The target is a bacterial rhodanese-related sulfurtransferase. Its site spans strands, loops and a helix, mixing exposed isoleucines with acidic side chains and an arginine. The binder is a nanobody.

Target sequence: MNIQKLSEWYLKQCDGDWEHSFGVKIDTLDNPGWSVSIDLKETDLESLIFETIDIERDAANWVFCKVEECRFQGACGPQNIDELLAIFIAWSDSC

Starting nanobody: QLQLVETGGGLVKPGGSLRLSCVVSGFTLNNLEMAWVRQAPGKELEWVSSILEISGYIYYEDSVKGRFTISTDNAKNTLYLQMSSLKPEDTAVYYCARVSPSGRGMDYWGQGTQVTVSS

Predicted structure:
């Protein structure tokens, strides 16, 4: 669901140049969990303010997101990846 | 000035329904997790349900799943808890609370609204 919306956002940034220097990285964490790093440089989001989200519901159900150095940096519990992506997508739609 | 005001409590028979409202002023619900927390007589505070508006994700404590529904109305800056199939063990003071934006725990609480489920 939100992975498809992330793919659409990514495609919108691809102009033959951006995707050669920038992109999206998704990886696992040994917490366990997920990390997501999304380059914002030269996108509409570059200067958009993001208030840090740091929510821990329990050891396996948590979400952390910040924007730092033109990068959306998120981490979450093993079952929270769609929630993490939903936060990014909702924020990207606010511009 | 930040304010959370709960309404909608009352006396109801087992199996009945109530809708609690929490009107929020002084901040918007957008990037913040809001919660319902209850305290039964002589017991500790118990988290009931939470919603993170920006993500659209909703969580419930196991004993209320399928019976309670949390929601928001951003136009009215209001948090709701629709309670159905109420049981005597749901009797408690229900609080609306804001989850701290920079850490764990709740930083603002309403005054509470009493829900009593009795024959």
């Amino acid at each position: 669901m939100n992975i498809q919306k992330l793919s659409e956002w990514y495609l919108k940034q691809c102009d033959g140049d951006w995707e050669h220097s920038f992109g999206v990285k998704i990886d696992t964490l040994d917490n366990p969990g997920w990390s997501v790093s999304i380059d914002l440089k030269e996108t509409d989001l570059e200067s958009l303010i993001f208030e840090t989200i740091d929510i821990e519901r329990d050891a396996a159900n948590w979400v952390f997101c910040k924007v730092e150095e033109c990068r959306f940096q998120g981490a979450c519990g093993p079952q929270n990846i769609d929630e993490l992506l939903a936060i990014f997508i909702a924020w990207s739609d606010s511009c | 000035q930040l304010q959370l005001v709960e309404t909608g409590g009352g006396l109801v028979k087992p199996g009945g329904s109530l809708r609690l409202s929490c009107v929020v002023s002084g901040f918007t619900l957008n990037n913040l997790e809001m919660a319902w927390v209850r305290q039964a007589p002589g017991k500790e505070l118990e988290w009931v349900s939470s919603i993170l508006e920006i993500s659209g994700y909703i969580y419930y404590e196991d004993s209320v799943k399928g019976r309670f529904t949390i929601s928001t109305d951003n136009a009215k800056n209001t948090l709701y808890l629709q309670m159905s199939s109420l049981k005597p063990e749901d009797t408690a003071v229900y609080y609306c609370a804001r989850v701290s934006p920079s850490g764990r725990g709740m930083d603002y609480w309403g005054q509470g609204t009493q829900v009593t489920v009795s024959s």

All structures and outcomes here are computed predictions, not laboratory measurements. Numbering runs sequentially along each chain, without an antibody scheme, and residues belong to the binder unless marked as the target's. Each mutant is compared with the template, the best design so far.

## Mutant 1

Problem: How does I54Y/Y59T stack up against the template?

Solution: Behind it in predicted binding, with no reliable pose. In the template's CDR2, I54 meets target I87, while Y59 hydrogen-bonds to target R57 and E83. Tyrosine may crowd the first contact, or threonine fall short of the others.

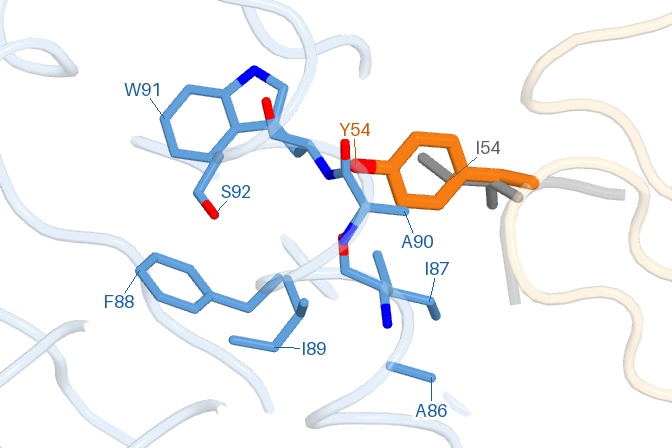
I54Y overlaid on the template pose near target I87 and W91, with the old side chain gray, the new orange and target residues blue. Throughout, dashed lines are the polar contacts of just the one model drawn; the discussion ignores those that don't recur across predictions.

## Mutant 2

Problem: If the binder carried E33D, would binding get stronger?

Solution: No, it is predicted to weaken. E33 in CDR1 lies against target I55 and forms a salt bridge with target R57. Aspartate keeps the charge, yet the pose becomes uncertain, suggesting that reach matters.

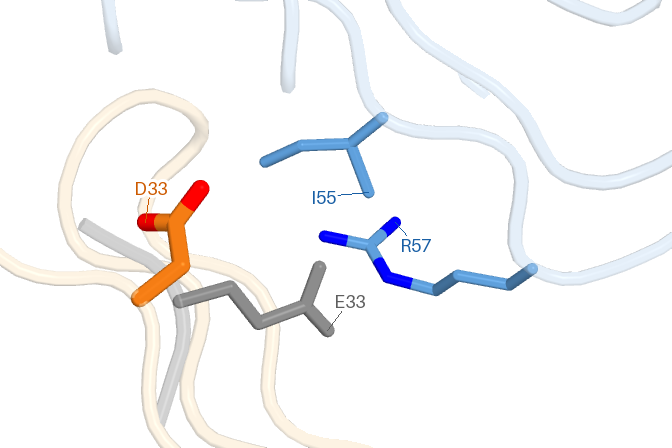
E33D overlaid on the template pose beside target I55 and R57.

## Mutant 3

Problem: Suppose L52W and Y59W were introduced. What would happen to binding?

Solution: It would probably weaken. In CDR2, L52 rests on target I55 and Y59 on target R57 and N61. The mutant has no settled placement, perhaps because tryptophan is too bulky or lacks tyrosine's hydroxyl.

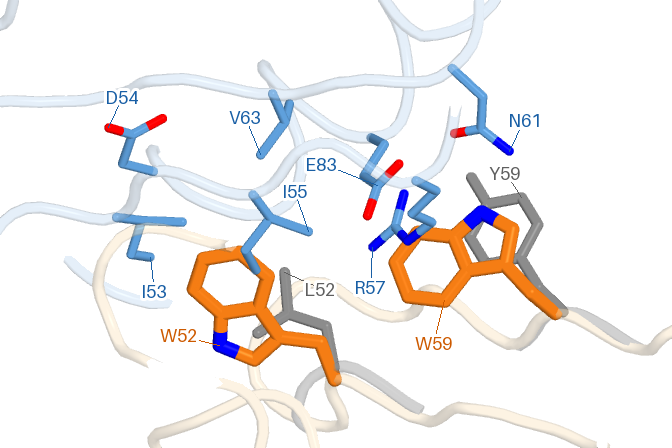
L52W and Y59W overlaid on the template pose near target I55, R57 and E83.

## Mutant 4

Problem: Would S55A help or hurt the interaction?

Solution: Hurt, by prediction. S55 in CDR2 touches target I87 and hydrogen-bonds to target E83. Alanine removes only the hydroxyl and leaves the pose in doubt, so that polar group appears useful.

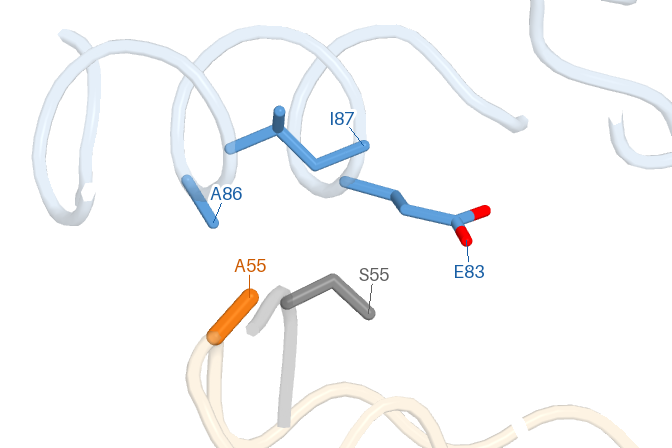
S55A beside target E83, A86 and I87.

## Mutant 5

Problem: Does N31P/R104I bind more tightly than the template?

Solution: No, less tightly as modelled, with no dependable pose. N31 in CDR1 grazes target E51 and I53, and R104 in CDR3 pairs with target E56. Isoleucine cannot form that salt bridge, and proline may distort CDR1.

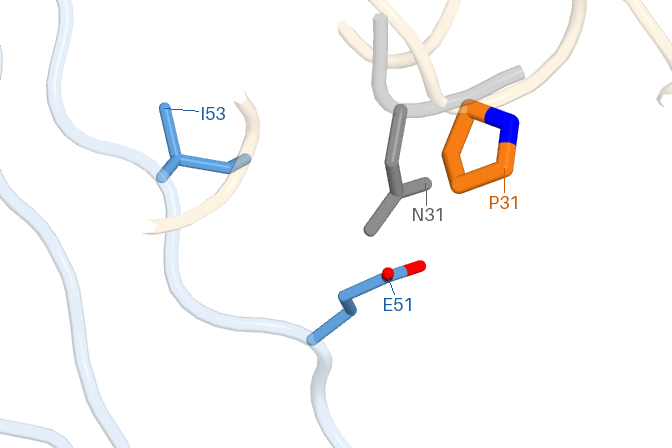
N31P beside target E51 and I53.

## Mutant 6

Problem: What is the binding outcome of V99R/P101S?

Solution: Greatly improved predicted binding, making this the template. Neither original CDR3 residue holds a steady contact. Now R99 reaches target I55 and R57 and hydrogen-bonds to the target E56 backbone, while S101 brushes target D54. G103 gains a backbone hydrogen bond with target E56, though Y59 loses its bond to target R57. Arginine's length, a loop freed from proline, or both may be responsible.

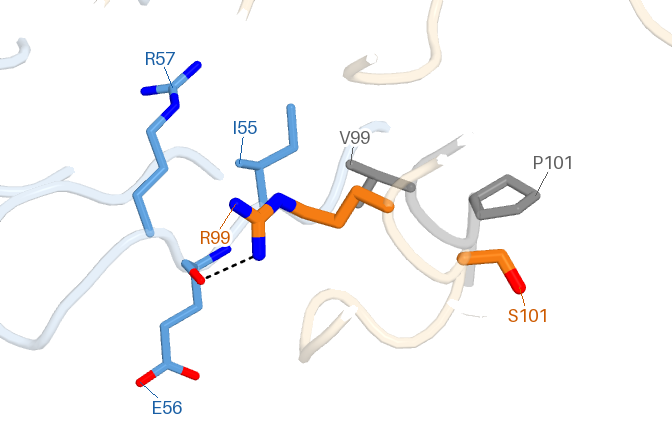
V99R and P101S beside target I55, E56 and R57.

## Mutant 7

Problem: How does S55N/G103P compare with the template?

Solution: Far behind in predicted binding, without a clear pose. Proline lacks an amide hydrogen and restricts the backbone, which may break G103's pairing with target E56. Asparagine may also fit poorly where S55 meets target I87.

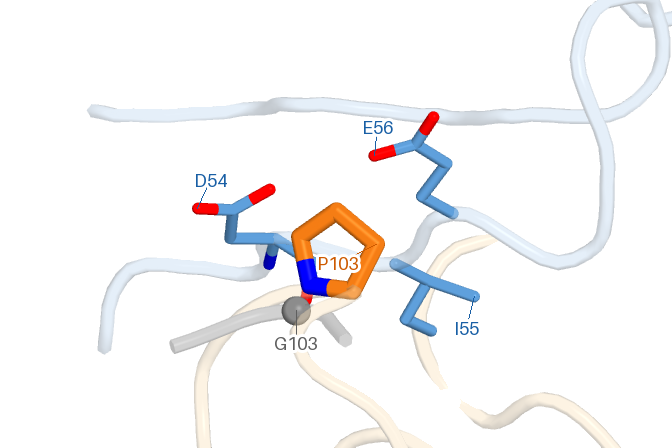
G103P overlaid on the template pose beside target D54, I55 and E56.

## Mutant 8

Problem: With S100A, would binding get stronger?

Solution: Yes, it is expected to, and this becomes the template. Both serine and alanine at this CDR3 position only skim target D54, and R99 moves near the like-charged target R57. These contacts do not explain the gain.

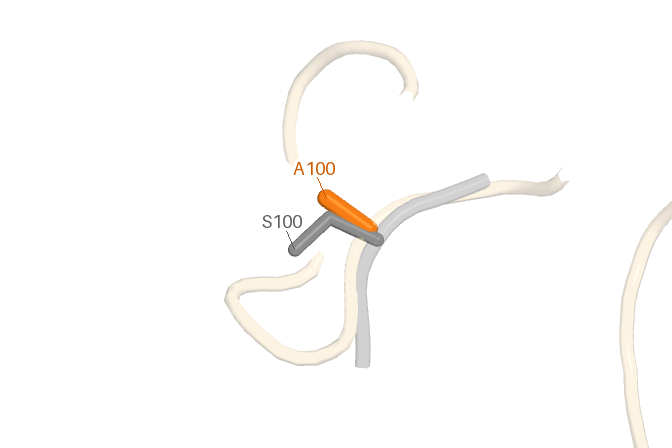
S100A, with no target residue close enough to draw.

## Mutant 9

Problem: Suppose N31P and I58T were introduced. How would binding respond?

Solution: It would probably weaken. N31 by now packs against target E51 and I53 and hydrogen-bonds to the former's backbone; proline keeps none of this. Position 58 in CDR2 has no lasting contact either way. Elsewhere, E33 and S55 lose packing, while L32 gains contact with target I55, and W47 and S50 with target R57.

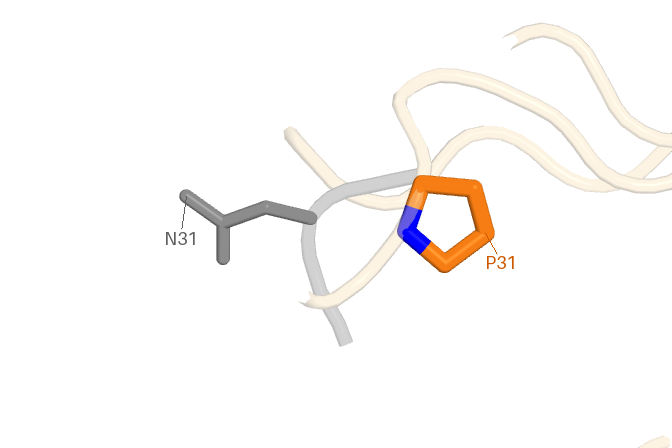
N31P, with the old binder overlaid on the new pose and no target residue close enough to draw.

## Mutant 10

Problem: Would S55Y/G103L help or hurt?

Solution: Hurt badly, the prediction says, and no firm pose emerges. Tyrosine may be too large for S55's place against target I87, and leucine may disfavor the backbone shape that pairs G103 with target E56.

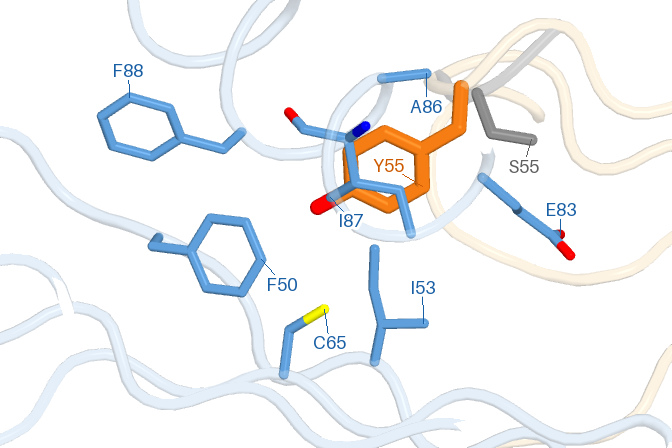
S55Y overlaid on the template pose near target F50, E83 and I87.

## Mutant 11

Problem: Does I58T/S102G bind more tightly than the template?

Solution: Yes, as modelled, and both mutations carry forward. Where S102 in CDR3 only grazes target D54, G102 forms a backbone-to-backbone hydrogen bond with it, although G103 loses its bond to target E56. Y59 gains packing against target E83, R104 against target D58, and R99's charge no longer sits close to target R57. T58 makes no steady contact, so glycine's flexibility is a plausible cause, though it is not tested alone.

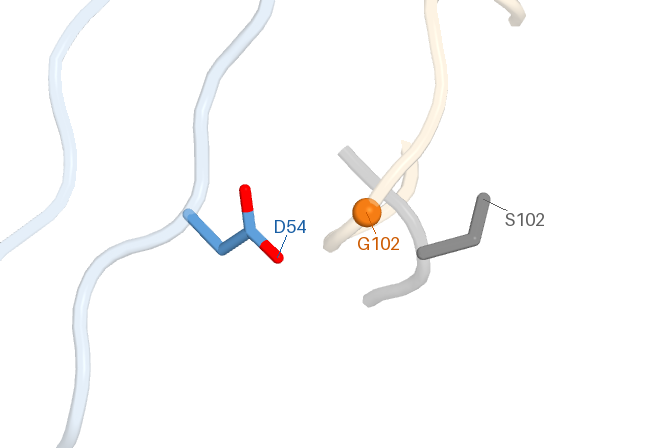
S102G beside target D54.

## Mutant 12

Problem: What is the binding outcome of N31P/R99K?

Solution: Severely impaired predicted binding. P31 still touches target E51 but loses the hydrogen bond there and the packing against target I53. K99 keeps R99's contact with target R57 and adds target I55 and the E56 backbone. However, L52 leaves target I87, and Y59 loses its bond to target N80. The losses seem to outweigh the gains.

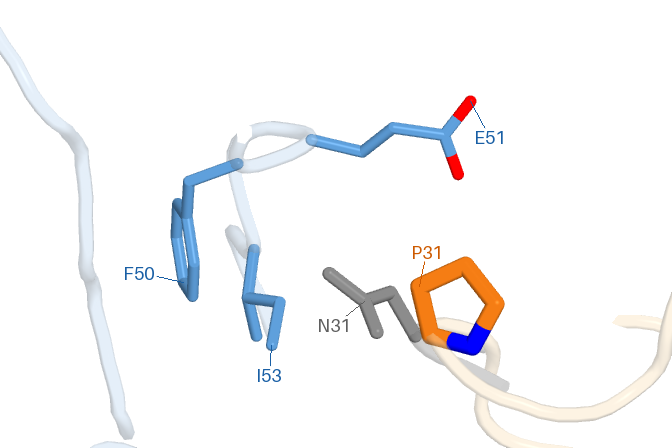
N31P beside target F50, E51 and I53.

## Mutant 13

Problem: How does N31W/S55H stack up against the template?

Solution: Far behind in computed binding. W31 retains packing against target E51 and I53 but drops the backbone hydrogen bond. H55 adds contact with target A86 and a bond to target E83, yet L52 loses target I87 and Y59 loses target N61 and N80. The larger rings may displace their neighbors.

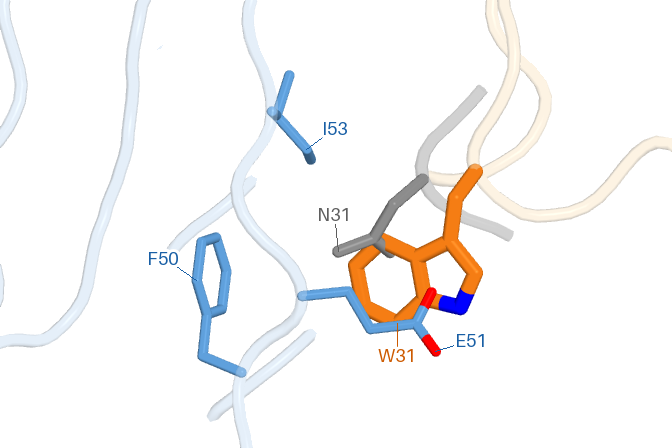
N31W beside target F50, E51 and I53.

## Mutant 14

Problem: If the binder carried Y59F/R104S, would binding strengthen?

Solution: No, it is predicted to weaken sharply, leaving the pose unresolved. Phenylalanine lacks the hydroxyl that Y59 offers target N80 and E83. Serine cannot replace R104's salt bridge with target E56. Either loss could matter.

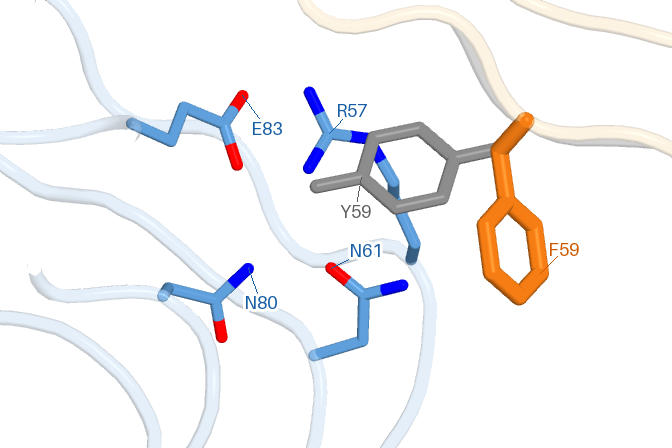
Y59F overlaid on the template pose near target R57, N61, N80 and E83.

## Mutant 15

Problem: Suppose N31Q and L52W were introduced. What would happen to binding?

Solution: It would probably weaken greatly, and no trustworthy pose appears. Glutamine may overshoot N31's bond to the target E51 backbone, while tryptophan may overfill L52's space against target I55 and I87.

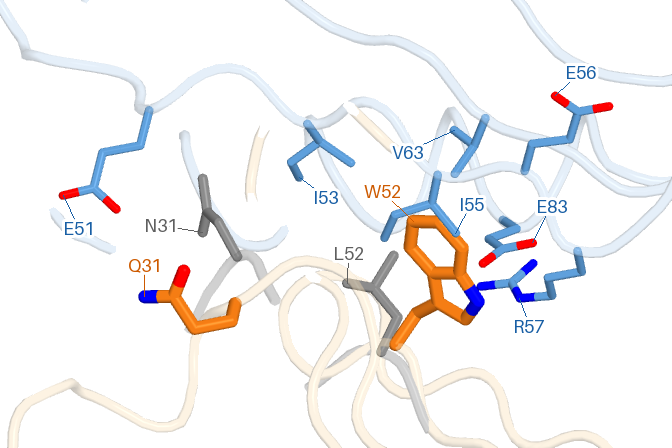
L52W and N31Q overlaid on the template pose near target E51, I53 and I55.

## Mutant 16

Problem: Would S55R help or hurt?

Solution: Hurt greatly, by prediction, with the binder's placement uncertain. Arginine might seem suited to nearby target E83, but S55 sits against target I87, where there is probably too little room.

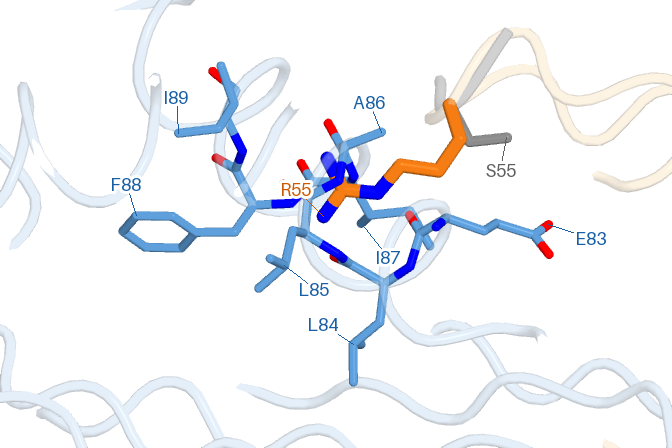
S55R overlaid on the template pose near target E83, A86 and I87.

## Mutant 17

Problem: Does S55A/R104V bind more tightly than the template?

Solution: No, less tightly as modelled. S55's packing against target I87 fades to a light touch. V104 gives up arginine's salt bridge with target E56 and its contact with target D58, as expected of a short, uncharged side chain facing acids.

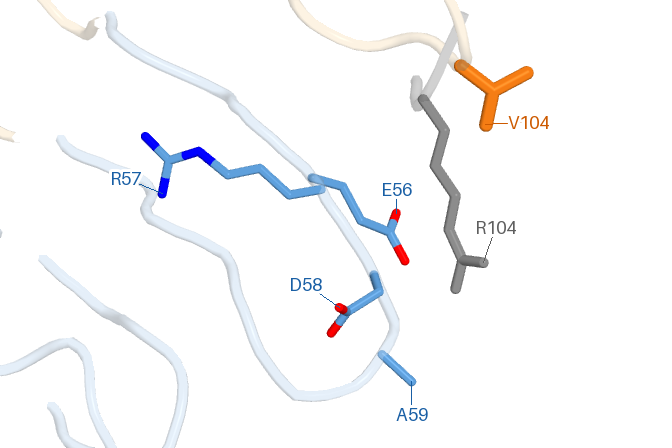
R104V beside target E56, R57, D58 and A59.

## What the target wants

The best design is mutant 11, which carries I58T, V99R, S100A, P101S and S102G. It has a confidently modelled interface and far better predicted binding than the start.

Final nanobody: QLQLVETGGGLVKPGGSLRLSCVVSGFTLNNLEMAWVRQAPGKELEWVSSILEISGYTYYEDSVKGRFTISTDNAKNTLYLQMSSLKPEDTAVYYCARRASGGRGMDYWGQGTQVTVSS

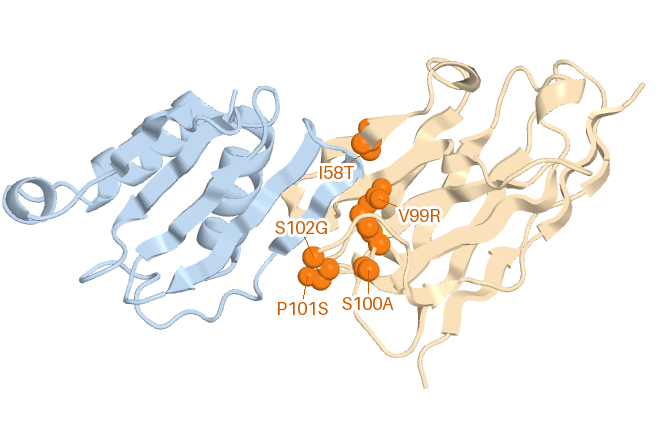
The final complex, with the target pale blue, the binder pale orange and side chains that differ from the start as orange spheres.

The predictions favor aliphatic side chains of moderate size on the target's isoleucines: L52 against target I55 and I87, and I54 against target I87. Around them, polar groups of suitable length carry the interface. N31 bonds to the target E51 backbone, Y57 to target D82, and Y59 to target N80 and E83. Salt bridges join E33 to target R57 and R104 to target E56. At position 55, the small, polar serine fares best.

In CDR3, the predictions favor arginine at 99, alanine at 100, and a flexible stretch whose backbone can pair with the target strand at D54. They disfavor shortening E33 and either stripping S55's hydroxyl or enlarging it. Paired mutations, where blame is less certain, also argue against tryptophan at 52 and against replacing N31, Y59, G103 or R104.